# Side-chain replacements in a minibinder against ribosome-binding factor A

The target was ribosome-binding factor A from *Cyanobacterium stanieri*.

Target sequence: MANSRRIEKVSSLIKREVSQMLISEIKDDRVGAGMVSITHVEVSGDLQHAKIFVSIYGTAEAKRETMEGLKACTPFVRRSLGQKISLRHTPEIRFREDSSLEKGDQLIQLINRITPLEEEEIGAEE

Starting binder sequence: MSKEEIKDILKDFQKLLDAYQDAEDKGDKEAEEKVREELKKLFKERLGEAGVEFFEVGEKLGLSVEQIVMILRQRMRKKLRLLEAQ

The predicted pose of the binder on its target:
Amino acid sequence: MANSRRIEKVSSLIKREVSQMLISEIKDDRVGAGMVSITHVEVSGDLQHAKIFVSIYGTAEAKRETMEGLKACTPFVRRSLGQKISLRHTPEIRFREDSSLEKGDQLIQLINRITPLEEEEIGAEE
Amino acid sequence: MSKEEIKDILKDFQKLLDAYQDAEDKGDKEAEEKVREELKKLFKERLGEAGVEFFEVGEKLGLSVEQIVMILRQRMRKKLRLLEAQ
Repeated sequence: MANSRRIEKVSSLIKREVSQMLISEIKDDRVGAGMVSITHVEVSGDLQHAKIFVSIYGTAEAKRETMEGLKACTPFVRRSLGQKISLRHTPEIRFREDSSLEKGDQLIQLINRITPLEEEEIGAEE
Repeated sequence: MSKEEIKDILKDFQKLLDAYQDAEDKGDKEAEEKVREELKKLFKERLGEAGVEFFEVGEKLGLSVEQIVMILRQRMRKKLRLLEAQ
């Protein structure tokens, strides 16, 4: 039986490591359809299961694609966690969408101004 | 924004994120706040006023510093991949 301090430490480690994987190691293009943020991680008392809650910023289609990609990458994420976290048994991983999405419109507009991915050719053919 | 500029930006943000996480791990709230201010400065220096506004709006929405930086880095990596595919 793990105490609450150990559960919190394992949760924090998983959150940090998976966040890094989302940035640098996961290559499935569907995961990049939306912008992903890990809101929290819930680890079971026996340390055998971890739910990773994510907020996804984007269209409804981008959110669906991101969740599909995360689901497909789950075995890779678990394997990579086993290599990075010194636990005797690597927890089973499940991604869950956190439904706090409607507050992000301004954030999406700002990130699109900072790093536009697709530029419309304004005036290029006039 | 060039591929090389994006790579340099990603490297700078990674260094400060590492420092922020180290301060969090030690429970050093003073160091944590100092690195947060450095991150805000980096947003302004590399990404302009829109970058500072992005950081501030993210905080207003309740995102942690780590979440804000993670979102930026994801977008920058996606931009880099698109440029490298051309």

Every structure and outcome here came from computational prediction, and none was measured in an assay.

## Glutamine 21 to methionine, glutamate 53 to asparagine, glutamine 67 to leucine

Carrying these three replacements, the binder formed a far weaker predicted interaction than its parent, the starting design. Its Gln21 had rested against target Arg16, Glu53 against target Leu110, and Gln67 had hydrogen bonded to target Ser37 and the Ile38 backbone. Leucine cannot make those bonds, a plausible cost, but the variant could not be placed reliably and no replacement was isolated.

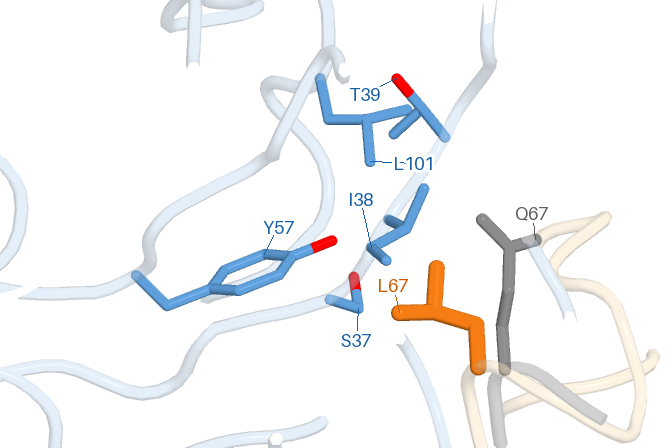
Glutamine 67 to leucine near target Ser37 and Ile38, with the old side chain gray, the new one orange and target residues blue. Dashes in these pictures mark polar contacts in a single prediction; the description keeps to bonds found in a majority of the models.

## Methionine 70 to tyrosine, leucine 72 to methionine

With these two replacements in helix 4, the binder likely ranked alongside the parent, which was retained. Tyr70 kept methionine's contacts with target Ser19 and Ile23 but lost Leu22 and Ser37. Met72 settled against target Ile111 and Ile114, which leucine had only grazed, so gains and losses may have cancelled.

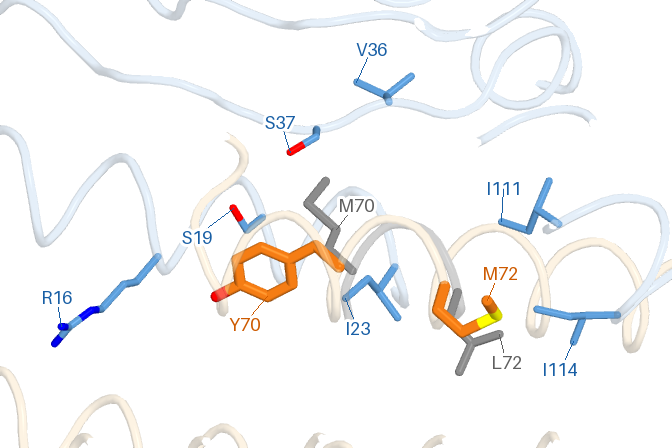
Methionine 70 to tyrosine and leucine 72 to methionine, with target Ser19, Ile23, Ile111 and Ile114.

## Glutamine 14 to isoleucine, arginine 75 to asparagine

Our calculations indicated that this pair disfavored complex formation, and it was dropped. Binder Gln14 had hardly reached target Gln20, whereas Arg75 had lain along target Ile111, Thr115 and Leu117 and hydrogen bonded to Asn112 and the Thr115 backbone. Asparagine was probably too short to do the same, although the new arrangement was uncertain.

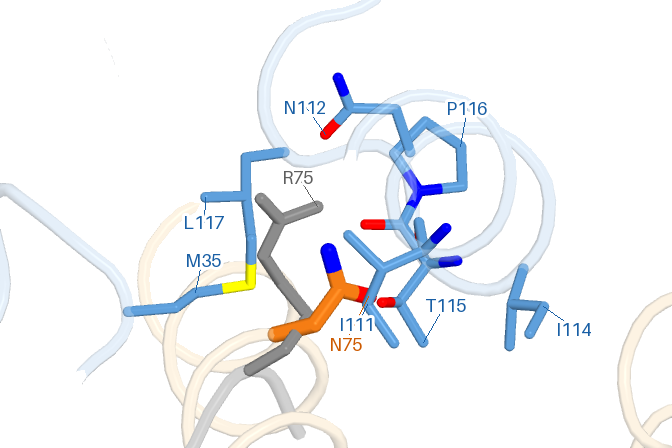
Arginine 75 to asparagine, overlaid on the parent's pose, with target Ile111, Asn112, Thr115 and Leu117.

## Glutamate 24 to serine

Predicted binding, given glutamate 24 to serine, stayed level, and the parent was kept. This helix 1 position exchanged a salt bridge with target Arg16 for a marginal contact. The bridge appeared dispensable, perhaps because binder Asp25 also paired with that arginine.

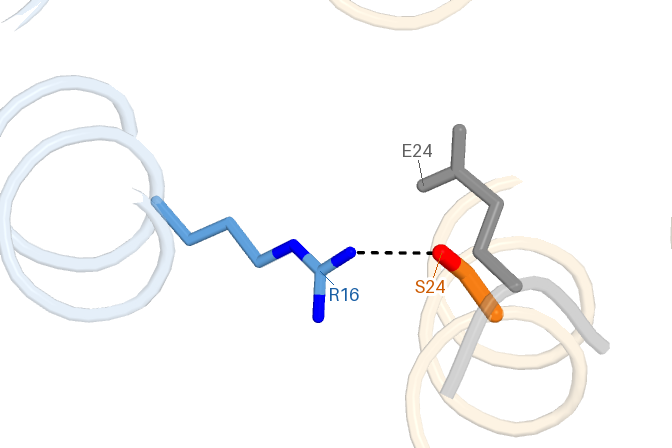
Glutamate 24 to serine beside target Arg16.

## Phenylalanine 54 to leucine, glutamine 74 to arginine

The verdict on this double variant was worse predicted binding, so it was set aside. In the parent, Phe54 on helix 3 covered target Leu107, Leu110, Ile111 and Ile114, and Gln74 hydrogen bonded to the target's Val36 backbone. A smaller leucine might have underfilled that hydrophobic patch, but no dependable complex emerged and the two effects could not be separated.

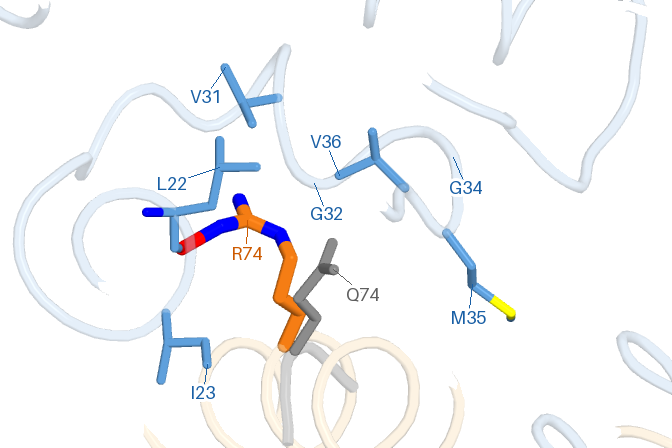
Glutamine 74 to arginine, with target Leu22, Val31 and Val36.

## Glutamate 53 to aspartate, glutamate 66 to arginine, glutamine 67 to glutamate

Carrying these replacements, the binder formed a weaker modelled interaction than the parent and was discarded. Its Glu53 had touched target Leu110, Glu66 had brushed target Arg16, and Gln67 had bonded to target Ser37 and Ile38. The new contacts were unresolved. Arg66 may have repelled the target's arginine, and Glu67 lacked glutamine's hydrogen bond donor.

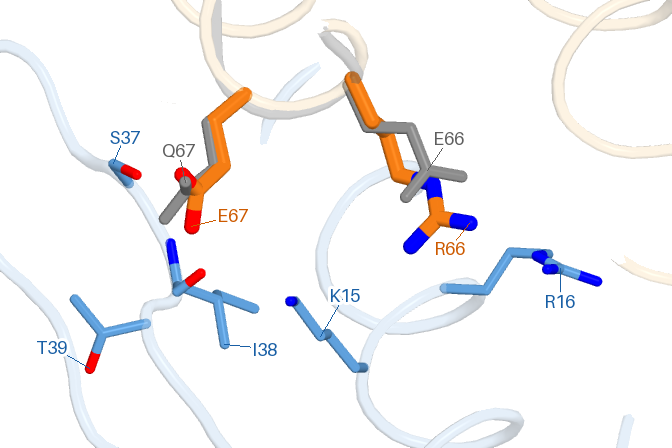
Glutamine 67 to glutamate and glutamate 66 to arginine, overlaid on the parent's pose, with target Lys15, Arg16, Ser37 and Ile38.

## Leucine 63 to methionine, glutamine 74 to lysine

With this pair, the binder likely ranked below the parent, which stood. Leu63, in a binder loop, had only skimmed target Tyr57 and Leu107, while Gln74 had bonded to the target's Val36 backbone. Lysine may have failed to replace that bond, but the modelled complex was too uncertain to tell.

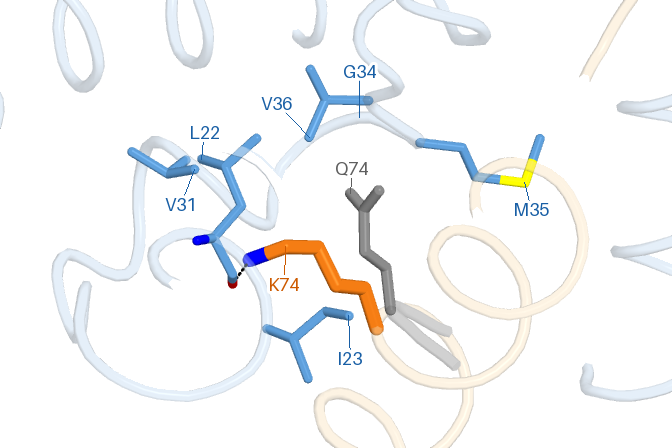
Glutamine 74 to lysine, with target Leu22, Val31 and Val36.

## Leucine 61 to aspartate

Our calculations indicated that leucine 61 to aspartate favored complex formation, and this variant became the parent. The helix 3 leucine had leaned on target Lys103 and Leu107. Aspartate touched that region only lightly, while binder Leu63 gained contact with target Tyr57. A carboxylate may have suited the nearby lysine, though target Glu102 was also close, and the contacts did not fully explain the gain.

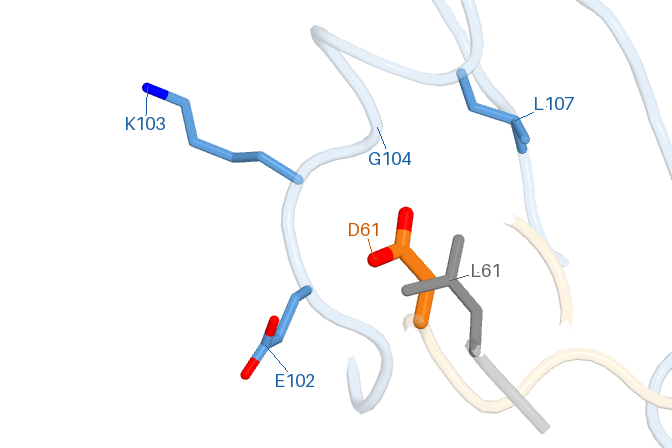
Leucine 61 to aspartate, with target Glu102, Lys103 and Leu107.

## Leucine 72 to tyrosine, arginine 77 to lysine

Computed binding, given these two replacements, held steady, and the variant was not adopted. Tyr72 met target Ile114 more fully than leucine had. Lys77 kept arginine's contact with target Ile23 without its close approach to the like-charged Lys27. Binder Arg75 lost a hydrogen bond to target Thr115, possibly offsetting any benefit.

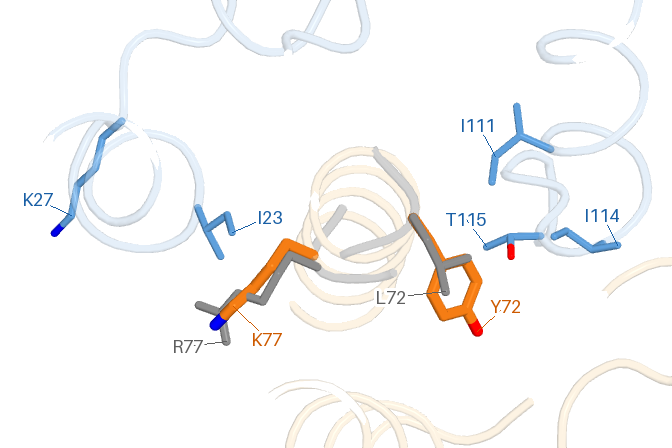
Arginine 77 to lysine and leucine 72 to tyrosine, with target Ile23, Lys27 and Ile114.

## Glutamine 74 to arginine, arginine 77 to lysine

This variant was predicted to bind far better, and both replacements were carried forward. Where Gln74 had bonded to the target's Val36 backbone, Arg74 bonded to the backbones of target Leu22 and Val31 and lay against Leu22, Ile23 and Val36. Lys77 again stayed on target Ile23 and away from Lys27, and binder Glu66 gained a salt bridge with target Lys15.

Arginine's branched tip can donate to several carbonyls at once, making it the likelier contributor, though it was not tested alone. Its earlier poor showing may have reflected the accompanying loss of binder Phe54, or the different residues at 61 and 77.

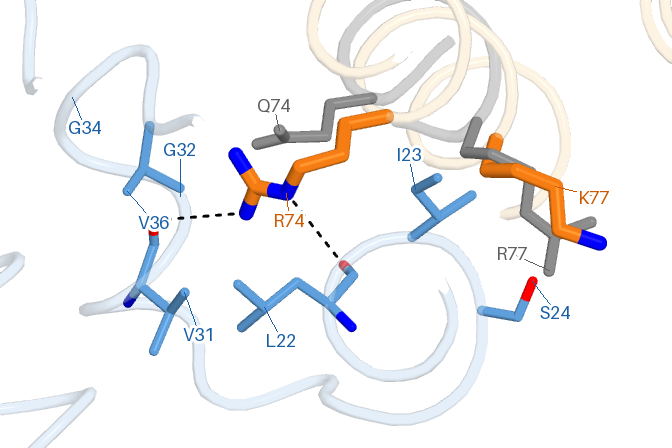
Glutamine 74 to arginine and arginine 77 to lysine, with target Leu22, Ile23, Val31 and Val36.

## Methionine 76 to asparagine

Carrying methionine 76 to asparagine, the binder formed a predicted interaction that matched the parent's, so the parent remained. Methionine had scarcely met target Thr115, whereas asparagine sat against it and formed a hydrogen bond. That bond may have only repaid the cost of displacing water.

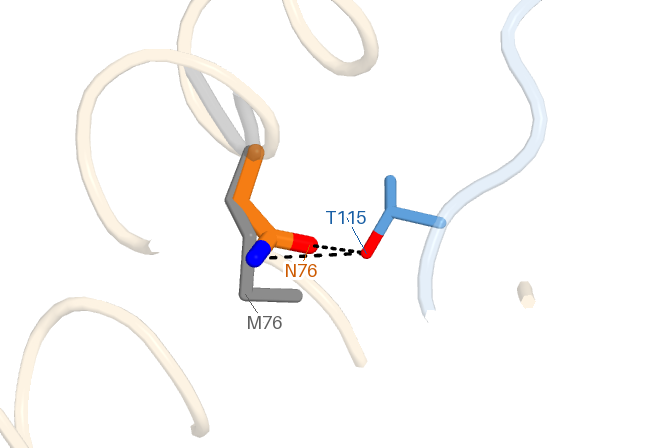
Methionine 76 to asparagine beside target Thr115.

## Aspartate 61 to tyrosine, glutamine 67 to methionine, arginine 75 to tryptophan

With these three replacements, the binder likely ranked far below the parent and was rejected. Its Asp61 had sat near target Glu102, Gln67 had bonded to target Ser37 and Ser55, and Arg75 to target Asn112 and Thr115. No trustworthy placement was found. Removing two sets of hydrogen bonds probably outweighed any relief of charge repulsion.

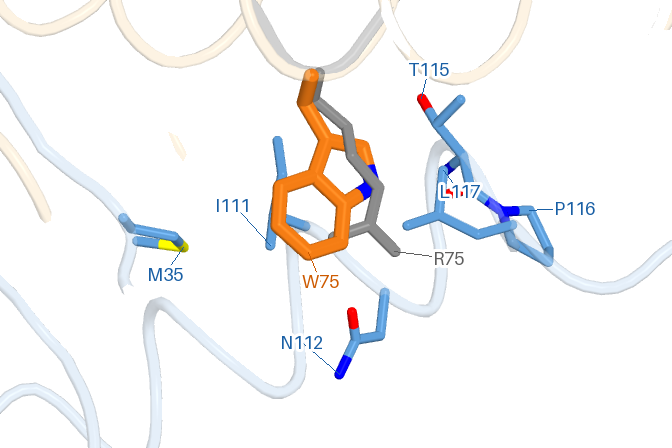
Arginine 75 to tryptophan, overlaid on the parent's pose, with target Ile111, Asn112 and Thr115.

## Leucine 47 to histidine, arginine 73 to leucine

Our calculations indicated that this pair was neutral toward complex formation, and neither was kept. His47, on helix 2, preserved the contact with target Ile114. Leu73 still touched target Ile23 but gave up arginine's hydrogen bond to Gln20. Two binder salt bridges to target Arg16 also disappeared, suggesting that these polar contacts were expendable.

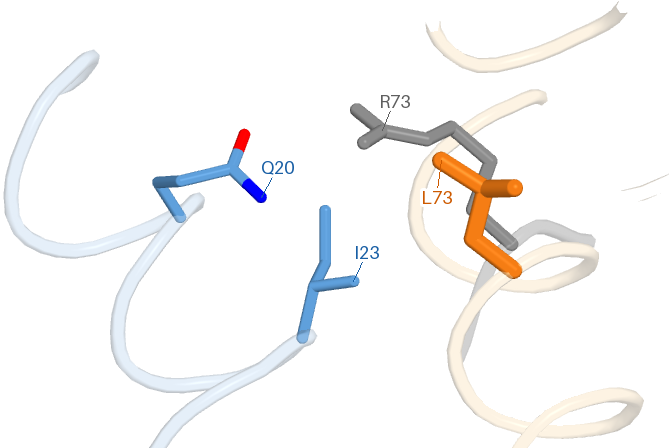
Arginine 73 to leucine, with target Gln20 and Ile23.

## Glutamine 21 to arginine, glutamate 66 to aspartate, methionine 70 to alanine

Predicted binding, given these replacements, dropped sharply, leaving the parent in place. Arg21 loosened glutamine's contact with target Arg16 and brought a like charge toward it. The shorter Asp66 lost salt bridges to target Lys15 and Arg16. Met70 had spanned target Ser19, Leu22, Ile23, Ser37 and Ile38, but alanine reached only Ile23. Any of these losses could have contributed.

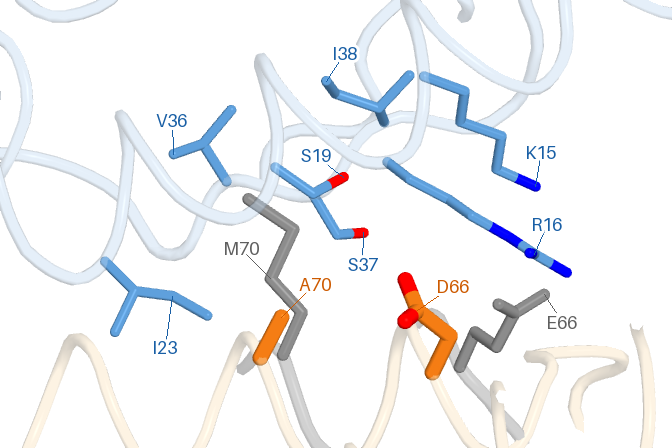
Methionine 70 to alanine and glutamate 66 to aspartate, with target Lys15, Arg16, Ser19 and Ile23.

## Glutamine 21 to tryptophan, arginine 73 to methionine, lysine 78 to arginine

For this triple variant the prediction was better binding, and it became the parent. Trp21 extended glutamine's contact with target Arg16 to Ser19 and Gln20. Met73 stayed against target Ile23 but lost the bond to Gln20, which binder Gln14 now engaged. Arg78 kept lysine's contact with target Leu117 and added a hydrogen bond to the Gly32 backbone. Both the broad ring and the backbone bond plausibly helped.

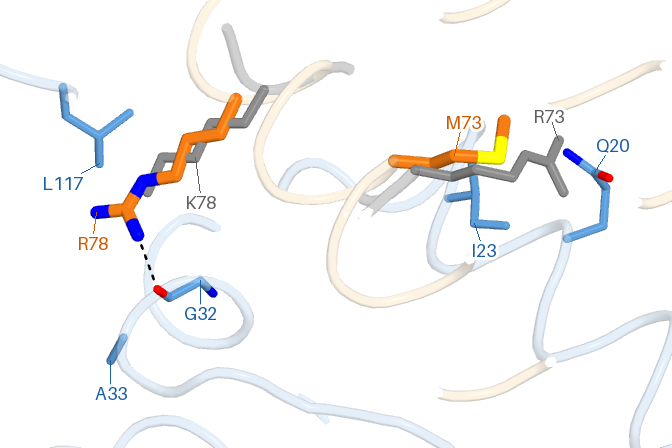
Lysine 78 to arginine and arginine 73 to methionine, with target Gln20, Ile23, Gly32 and Leu117.

## Alanine 50 to valine

Carrying alanine 50 to valine, the binder matched the parent in modelled binding, and alanine was retained. On helix 3, valine pressed against target Arg113 and Ile114, which alanine had hardly reached. Binder Trp21 meanwhile lost contact with target Gln20, perhaps balancing the gain.

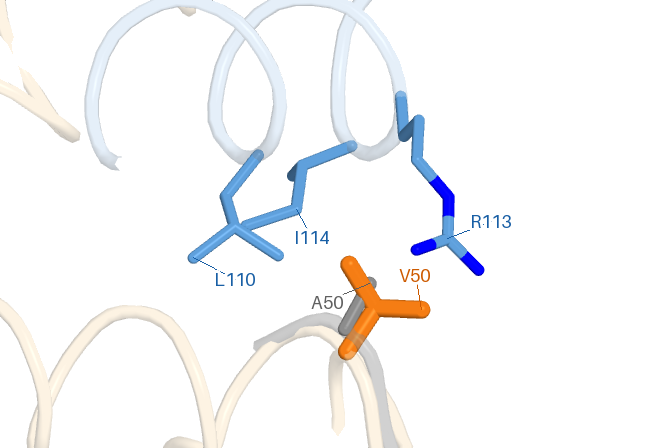
Alanine 50 to valine, with target Leu110, Arg113 and Ile114.

## Aspartate 25 to glutamate, methionine 70 to alanine

With this pair, the binder likely ranked above the parent, and both were kept. Binder Asp25 had paired with target Lys9, whereas Glu25 formed a salt bridge with target Arg16, as binder Asp22 now did too. Ala70 again retained only target Ile23, and binder Asp61 gained a hydrogen bond to target Tyr57.

Better charge pairing or a small shift permitted by alanine could explain the gain. The earlier setback involving Ala70 therefore probably owed more to its companions, Arg21 and Asp66, although the parent also differed.

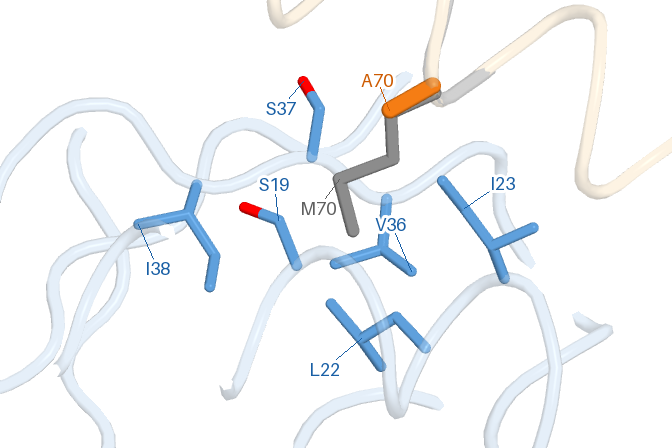
Methionine 70 to alanine, with target Ser19, Leu22, Ile23 and Ser37.

## The resulting design

The last variant was the best overall, with far better predicted binding than the start. It carried the new residues Trp21, Glu25, Asp61, Ala70, Met73, Arg74, Lys77 and Arg78.

Final binder sequence: MSKEEIKDILKDFQKLLDAYWDAEEKGDKEAEEKVREELKKLFKERLGEAGVEFFEVGEKDGLSVEQIVAILMRRMKRKLRLLEAQ

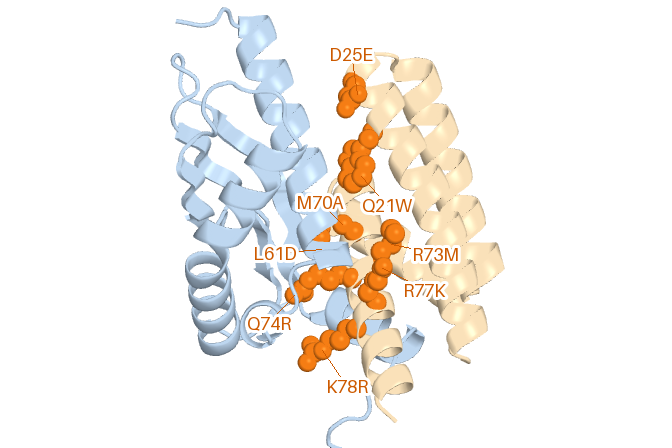
The whole final complex, with the target pale blue, the binder pale orange and side chains that differ from the start as orange spheres.

## What this target wants from a binder

The predictions favored long hydrogen bond donors on binder helix 4 that reached the target's backbone: Arg74 to Leu22 and Val31, Arg75 to Ile111 and Thr115, and Arg78 to Gly32. They also favored keeping Gln67 beside target Ser37 and Ile38, and the aromatic Phe54 on the hydrophobic patch of target Leu107, Leu110, Ile111 and Ile114.

Around target Lys15 and Arg16, the favored designs offered acidic side chains, including Glu25 and Glu66, with the broad Trp21 alongside. Aspartate in place of leucine at binder position 61 was the only gain traced to a single replacement. Ala70, Met73 and Lys77 sufficed against target Ile23.

The predictions argued against replacing binder Phe54, Gln67 or Arg75, against lysine at 74, and against combining Arg21 with Asp66, although each warning came from variants with several replacements. Extra contact at binder positions 50, 72 and 76 brought no evident predicted benefit.